Side-chain replacements in a minibinder for a clostridial Se/S carrier-like protein

The target was a putative Se/S carrier protein-like domain-containing protein from Clostridia.

Target sequence: MRADTYYMLSFESTHEAIAAQRRFKDRVPVCVMPTLRAVQAGCGISLRVEAQDAKKLKAAIPNGLEAGWRLFWVQGGAPVKIEAEDL

Starting binder sequence: SAKKQIEKIFKEKEKEVKKIIKEGRKKEGDGEEDIIKLHEILLNMMDELLDIADAAKSKKEKKEAKELADENADEIKKEIDEFIKEKEAAQ

All structures and effects on binding here were computed, and none was measured in an experiment.

The first design, D47E, left computed binding about the same. Asp47, on the binder's second helix, had formed salt bridges with the target's Arg22 and Lys25. The longer glutamate kept the Arg22 bridge and lay against target Ile18, but no longer paired with Lys25. The starting design remained the running best.

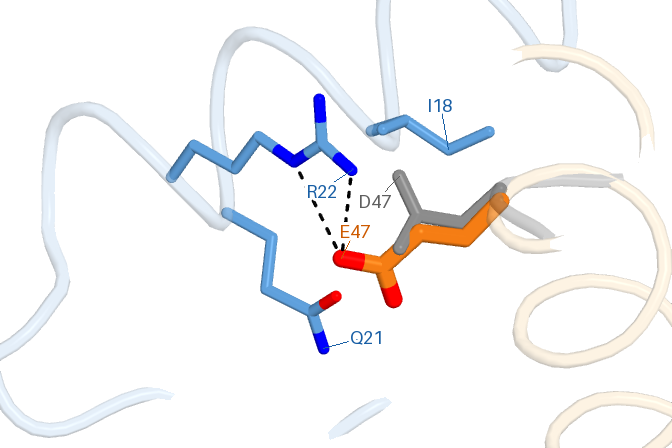
D47E near target Ile18, Gln21 and Arg22, with the old binder laid onto the new pose, the old side chain gray, the new one orange and target residues blue. These views use one predicted model apiece and draw its polar contacts as dashes; the discussion ignores those that don't recur across predictions.

With D70A, on the third helix, the modelled interaction got weaker. Asp70 had only grazed the target's His15, and alanine did the same, so the contacts offered little explanation. The aspartate stayed.

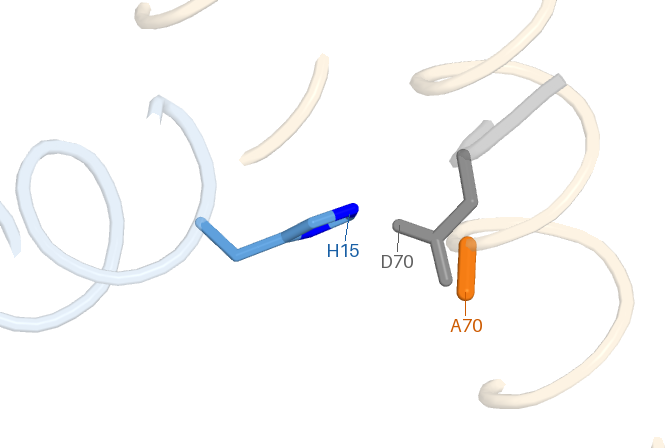
D70A beside target His15.

D70L/D81L was predicted to be damaging. Leu70 rested against the target's His15, but Leu81 gave up the contact that Asp81 had made with target Cys43. Binder Ile84 also left Cys43, while Lys77 moved onto it. The cost could not be assigned to either leucine, and neither was kept.

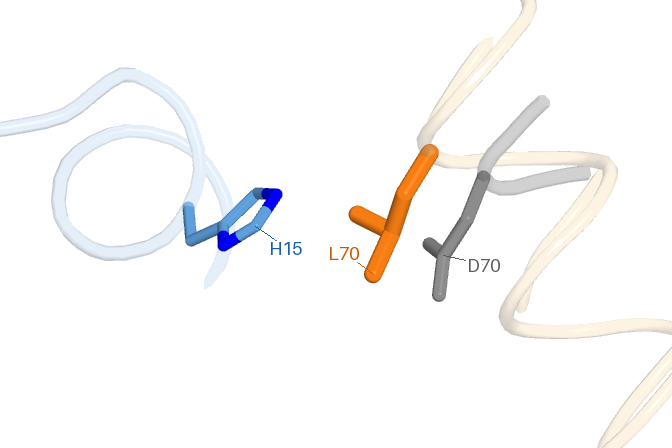
D70L beside target His15.

L50Q/K77R made the binder far less likely to bind, by the model. Leu50 had lain against the target's Arg22, while Lys77 only brushed target Thr14 and Cys43. The variant had no reliable placement on the target, so its contacts could not be read. Trading a greasy leucine for a polar amide may have contributed, but the pair was dropped without separating the two effects.

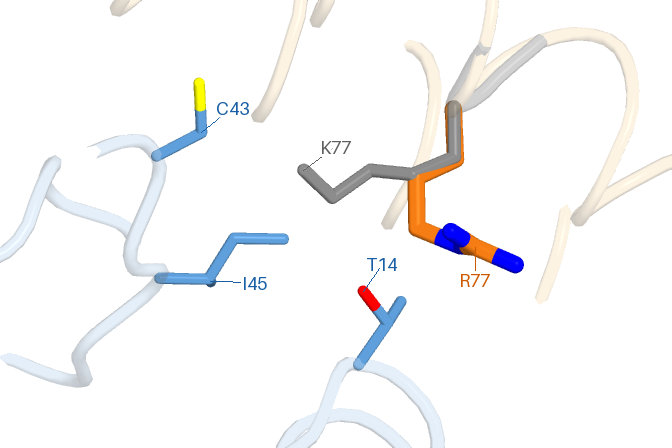
K77R near target Thr14, Cys43 and Ile45, with the variant laid onto the earlier design's pose.

For L50D/K77L, computed binding went down sharply, and again the model could not settle on a binding arrangement. Aspartate might seem a natural partner for the target's Arg22, but it is short, costly to bury and less suited to a helix than leucine. This pair was also discarded.

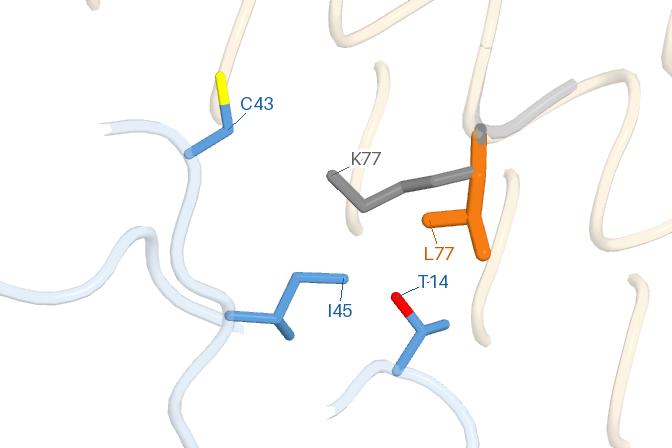
K77L near target Thr14, Cys43 and Ile45, with the variant laid onto the earlier design's pose.

K77L alone was expected to hurt. The leucine nestled against the target's Cys43 and Ile45, but binder Ile36 left target Pro34 and binder Asp47 lost its bridge to target Lys25. New hydrophobic contact was not enough, and Lys77 stayed. The milder loss here suggested that L50D had added to the damage in the previous design.

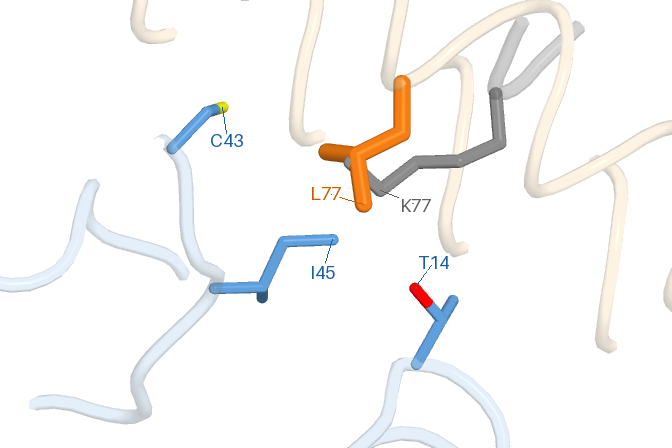
K77L with target Thr14, Cys43 and Ile45.

D51N weakened the modelled interaction. Asp51, on the second helix, had paired with the target's Arg22 and Lys25, whereas the neutral asparagine made only a hydrogen bond to Arg22. Nearby, binder Asp47 lost its Lys25 bridge and binder Leu50 came away from Arg22. The replacement was not kept.

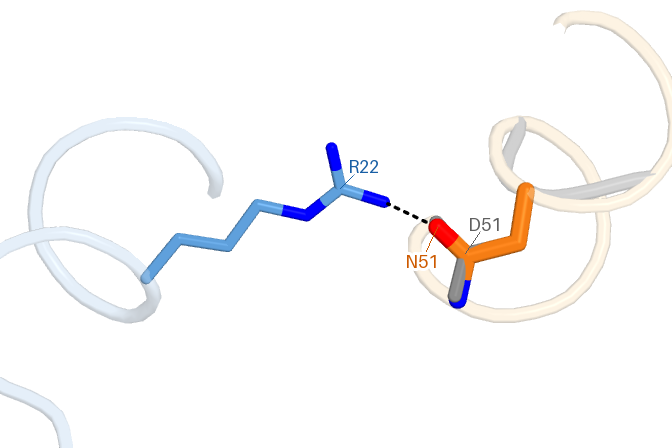
D51N beside target Arg22, with the old binder laid onto the new pose.

D51S was predicted to be tolerated, with little change either way. Serine also reduced the salt bridges to a hydrogen bond with target Arg22, so lost charge alone could not explain the asparagine result. New contacts from binder His39 to target Pro34 and Cys43, and from binder Leu42 to target Ile45, may have compensated. The starting design was still the running best.

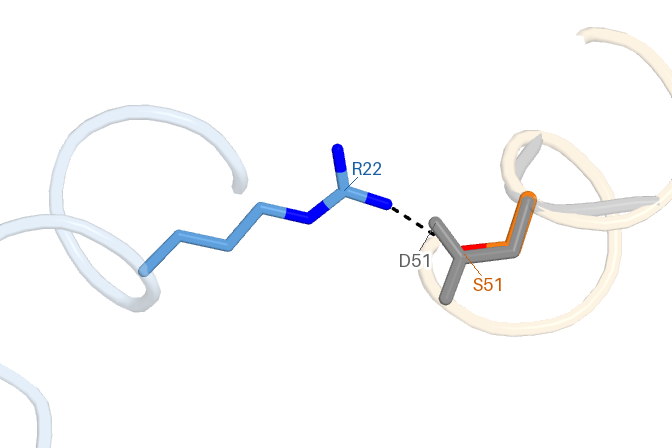
D51S beside target Arg22, with the old binder laid onto the new pose.

With H39M, computed binding went up. His39, on the second helix, had leaned on the target's Ile45. Methionine kept that contact and spread across target Val32, Met33, Pro34 and Cys43, a largely nonpolar surface that probably suited a flexible, greasy chain better than a polar ring. Elsewhere, binder Leu42 gained contact with target Ile45, Met46 with Thr14, and Leu50 with His15. This became the running best.

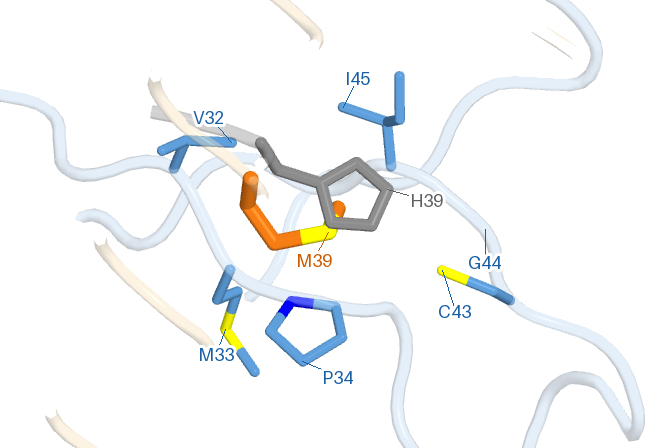
H39M among target Val32, Met33, Pro34, Cys43, Gly44 and Ile45.

D81Y made no real difference to predicted binding. In the running best, Asp81 bridged to the target's Arg37, touched Cys43 and hydrogen-bonded to its backbone. Tyrosine instead bonded to the backbone of target Ala41 and lay over Gly42 and Cys43. It seemed an even trade along this loop, and Asp81 was retained.

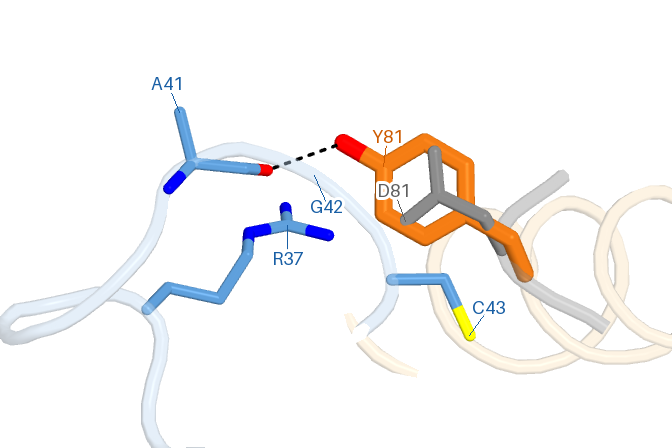
D81Y with target Arg37, Ala41, Gly42 and Cys43.

E88Q left the modelled interaction essentially unchanged. Glu88, near the end of the third helix, had formed a salt bridge with the target's Arg37, and glutamine simply rested against that arginine. Binder Asp81 lost its Arg37 bridge too, suggesting that these charge pairs contributed little. The replacement was not carried forward.

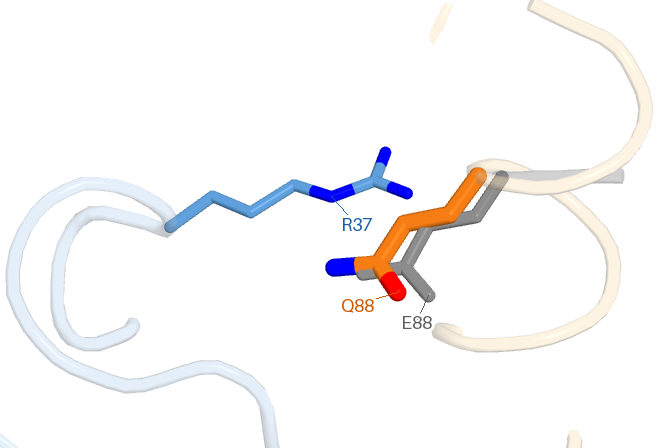
E88Q beside target Arg37, with the old binder laid onto the new pose.

M46R/E88D was predicted to be severely damaging, and it yielded no dependable model of the complex. Met46 had lain against the target's Thr14 and Ile18, and Glu88 had paired with target Arg37. Since position 88 had tolerated losing its charge, arginine on a nonpolar contact was the likelier culprit, though it was not tried alone. Both replacements were dropped.

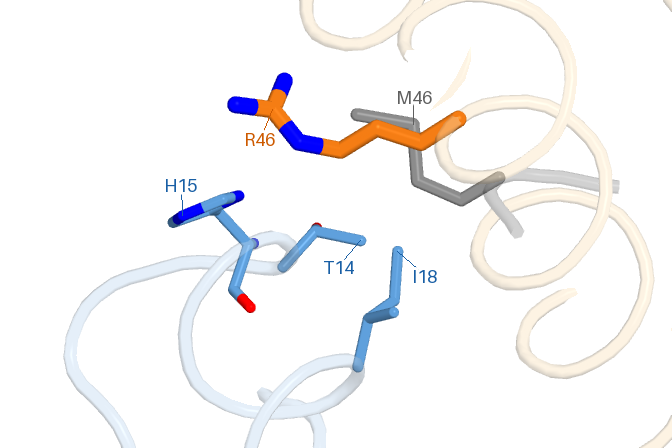
M46R near target Thr14, His15 and Ile18.

D47Y/D70P was expected to hurt badly and gave no trustworthy pose. Asp47 had touched the target's Ile18 and bridged to Arg22, while Asp70 had come to hydrogen-bond with target His15. Tyrosine removed a charge and added bulk, and proline tends to disrupt a helix. Either could have been responsible, and neither was kept.

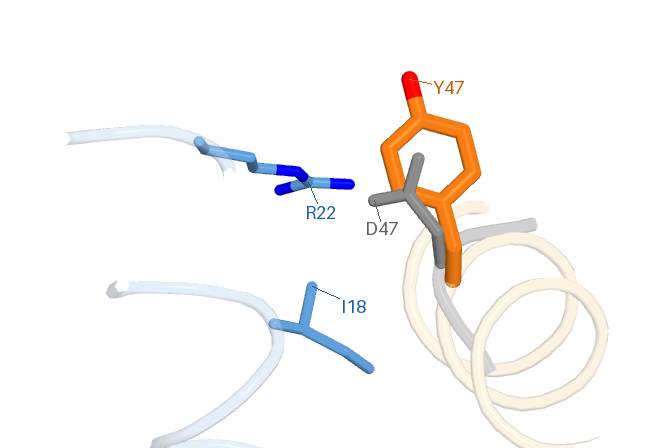
D47Y near target Ile18 and Arg22.

L50Y/D54E made the binder more likely to bind, by the model. Leu50 had touched the target's His15, and the broader tyrosine covered Thr14, His15 and Ile18 on the same target helix. Binder Leu43 also reached target Ala17, while binder Met46 left Ile18. Position 54 made no lasting target contact before or after. Both replacements entered the running best.

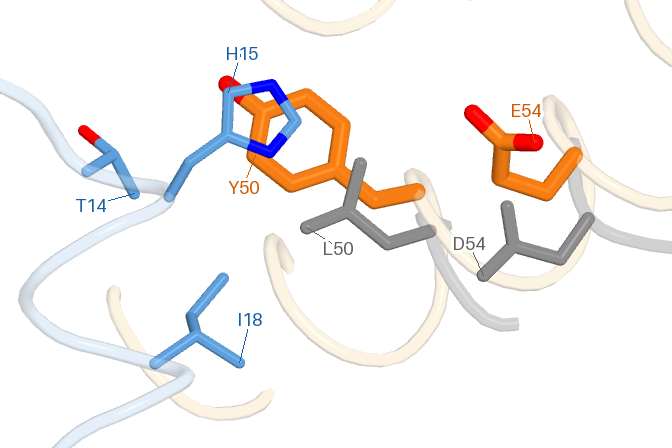
L50Y/D54E with target Thr14, His15 and Ile18.

With D51W/K85E, computed binding fell. Glu85 added a salt bridge to the target's Arg37, which Lys85 had merely leaned on. Trp51, however, gave up the aspartate's bridge to target Arg22 and scarcely reached it. The bulky ring may have been a poor fit there, but the effects were not separated, and the pair was set aside.

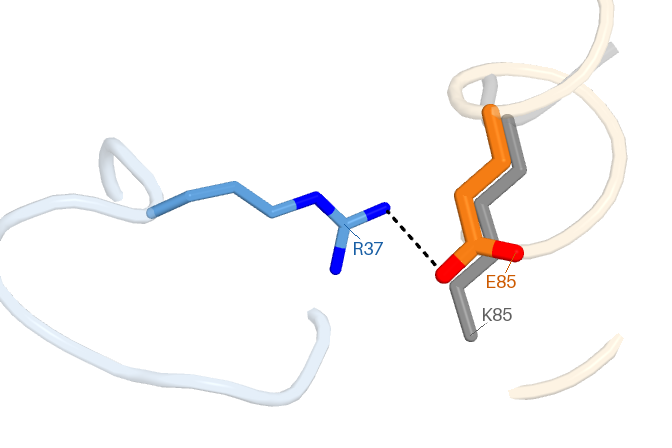
K85E beside target Arg37.

Y50L, which restored the leucine while keeping Glu54, weakened the modelled interaction. Leucine held on to the target's His15 but lost Thr14 and Ile18, and binder Leu43 withdrew from target Ala17. This isolated the tyrosine as a contributor to the earlier gain, probably through its wider coverage of the target helix. Tyr50 stayed.

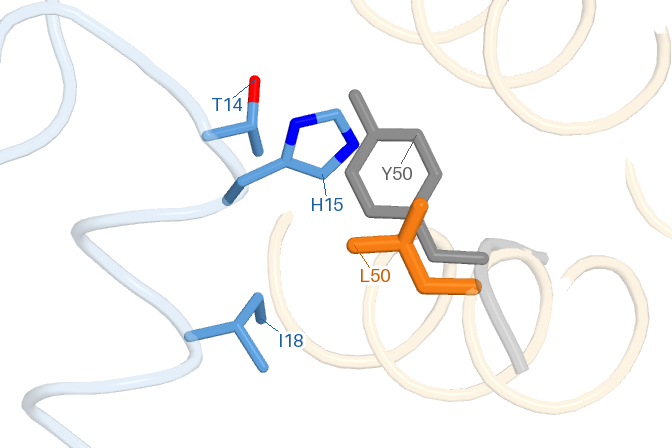
Y50L with target Thr14, His15 and Ile18.

I36F was predicted to be strongly advantageous. In the running best, Ile36, on the second helix, touched the target's Cys31. Phenylalanine instead lay against target Arg2, Met33 and Pro34, where its flat ring plausibly suited both the nonpolar side chains and the arginine. Binder Glu33 gained a salt bridge to target Arg2, and binder Asn44 a hydrogen bond to target Gln21. Although a few contacts were lost, including that of binder Tyr50 with target Thr14, this became the running best.

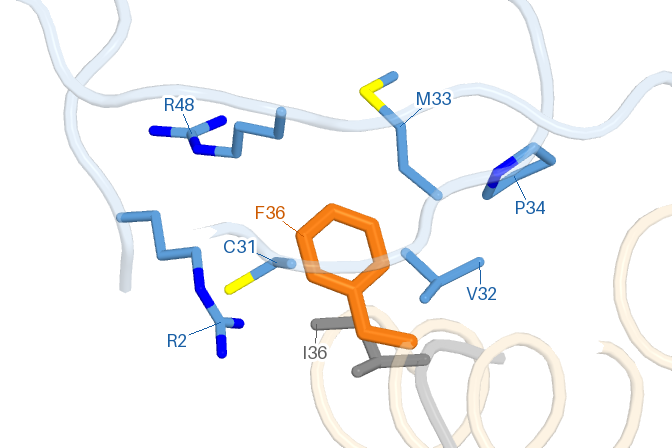
I36F with target Arg2, Cys31, Val32, Met33, Pro34 and Arg48.

A69G lowered computed binding. Neither alanine nor glycine at this third-helix position made steady contact with the target, so the interface did not explain the result. The more flexible glycine may have destabilized the helix. Ala69 was retained.

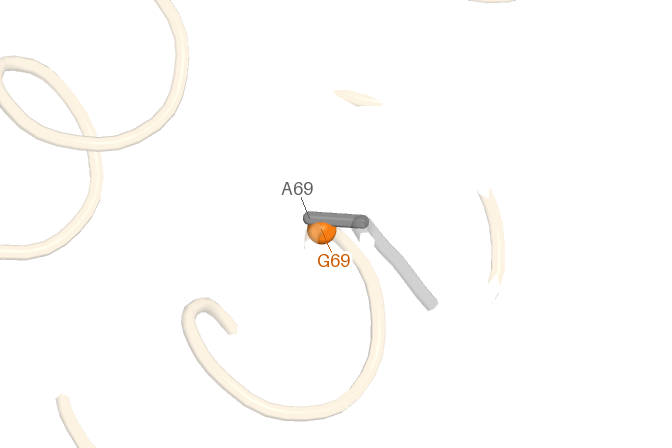
A69G, with no target residue close enough to be drawn.

The best design overall carried I36F/H39M/L50Y/D54E. By the model, it was far more likely to bind than the starting design, and its interface was predicted with confidence.

Final binder sequence: SAKKQIEKIFKEKEKEVKKIIKEGRKKEGDGEEDIFKLMEILLNMMDELYDIAEAAKSKKEKKEAKELADENADEIKKEIDEFIKEKEAAQ

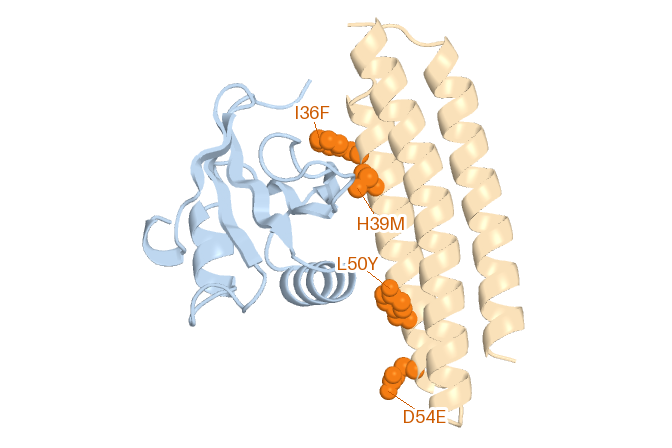
The whole final complex, with the target pale blue, the binder pale orange and the side chains that differ from the start as orange spheres.

Against this target, the predictions favor a binder whose second helix lays broad nonpolar side chains across both the target's strands and its neighboring helix. They favor an aromatic ring at binder position 36, against target Arg2, Met33 and Pro34, and a flexible hydrophobic chain at 39, spanning Val32 to Pro34, Cys43 and Ile45. At position 50 they prefer tyrosine to leucine over target His15 and Ile18. Binder Leu42, Leu43 and Met46 filled out this surface in the final model, with Leu43 touching both the target's helix and its strands.

Around that core, the models placed binder Glu33 against target Arg2, binder Asn44 against target Gln21, and binder Asp47 and Asp51 against target Arg22. The predictions leave some freedom at the edges, since glutamate at 47, serine at 51, tyrosine at 81 and glutamine at 88 were each tolerated, while asparagine at 51 was not. They argue against glycine at 69 and against swapping Asp70 or Lys77 for the nonpolar residues tried. With less certainty, because these came only in pairs, they also discourage arginine at 46, glutamine or aspartate at 50, bulky rings at 47 or 51, and proline within the third helix.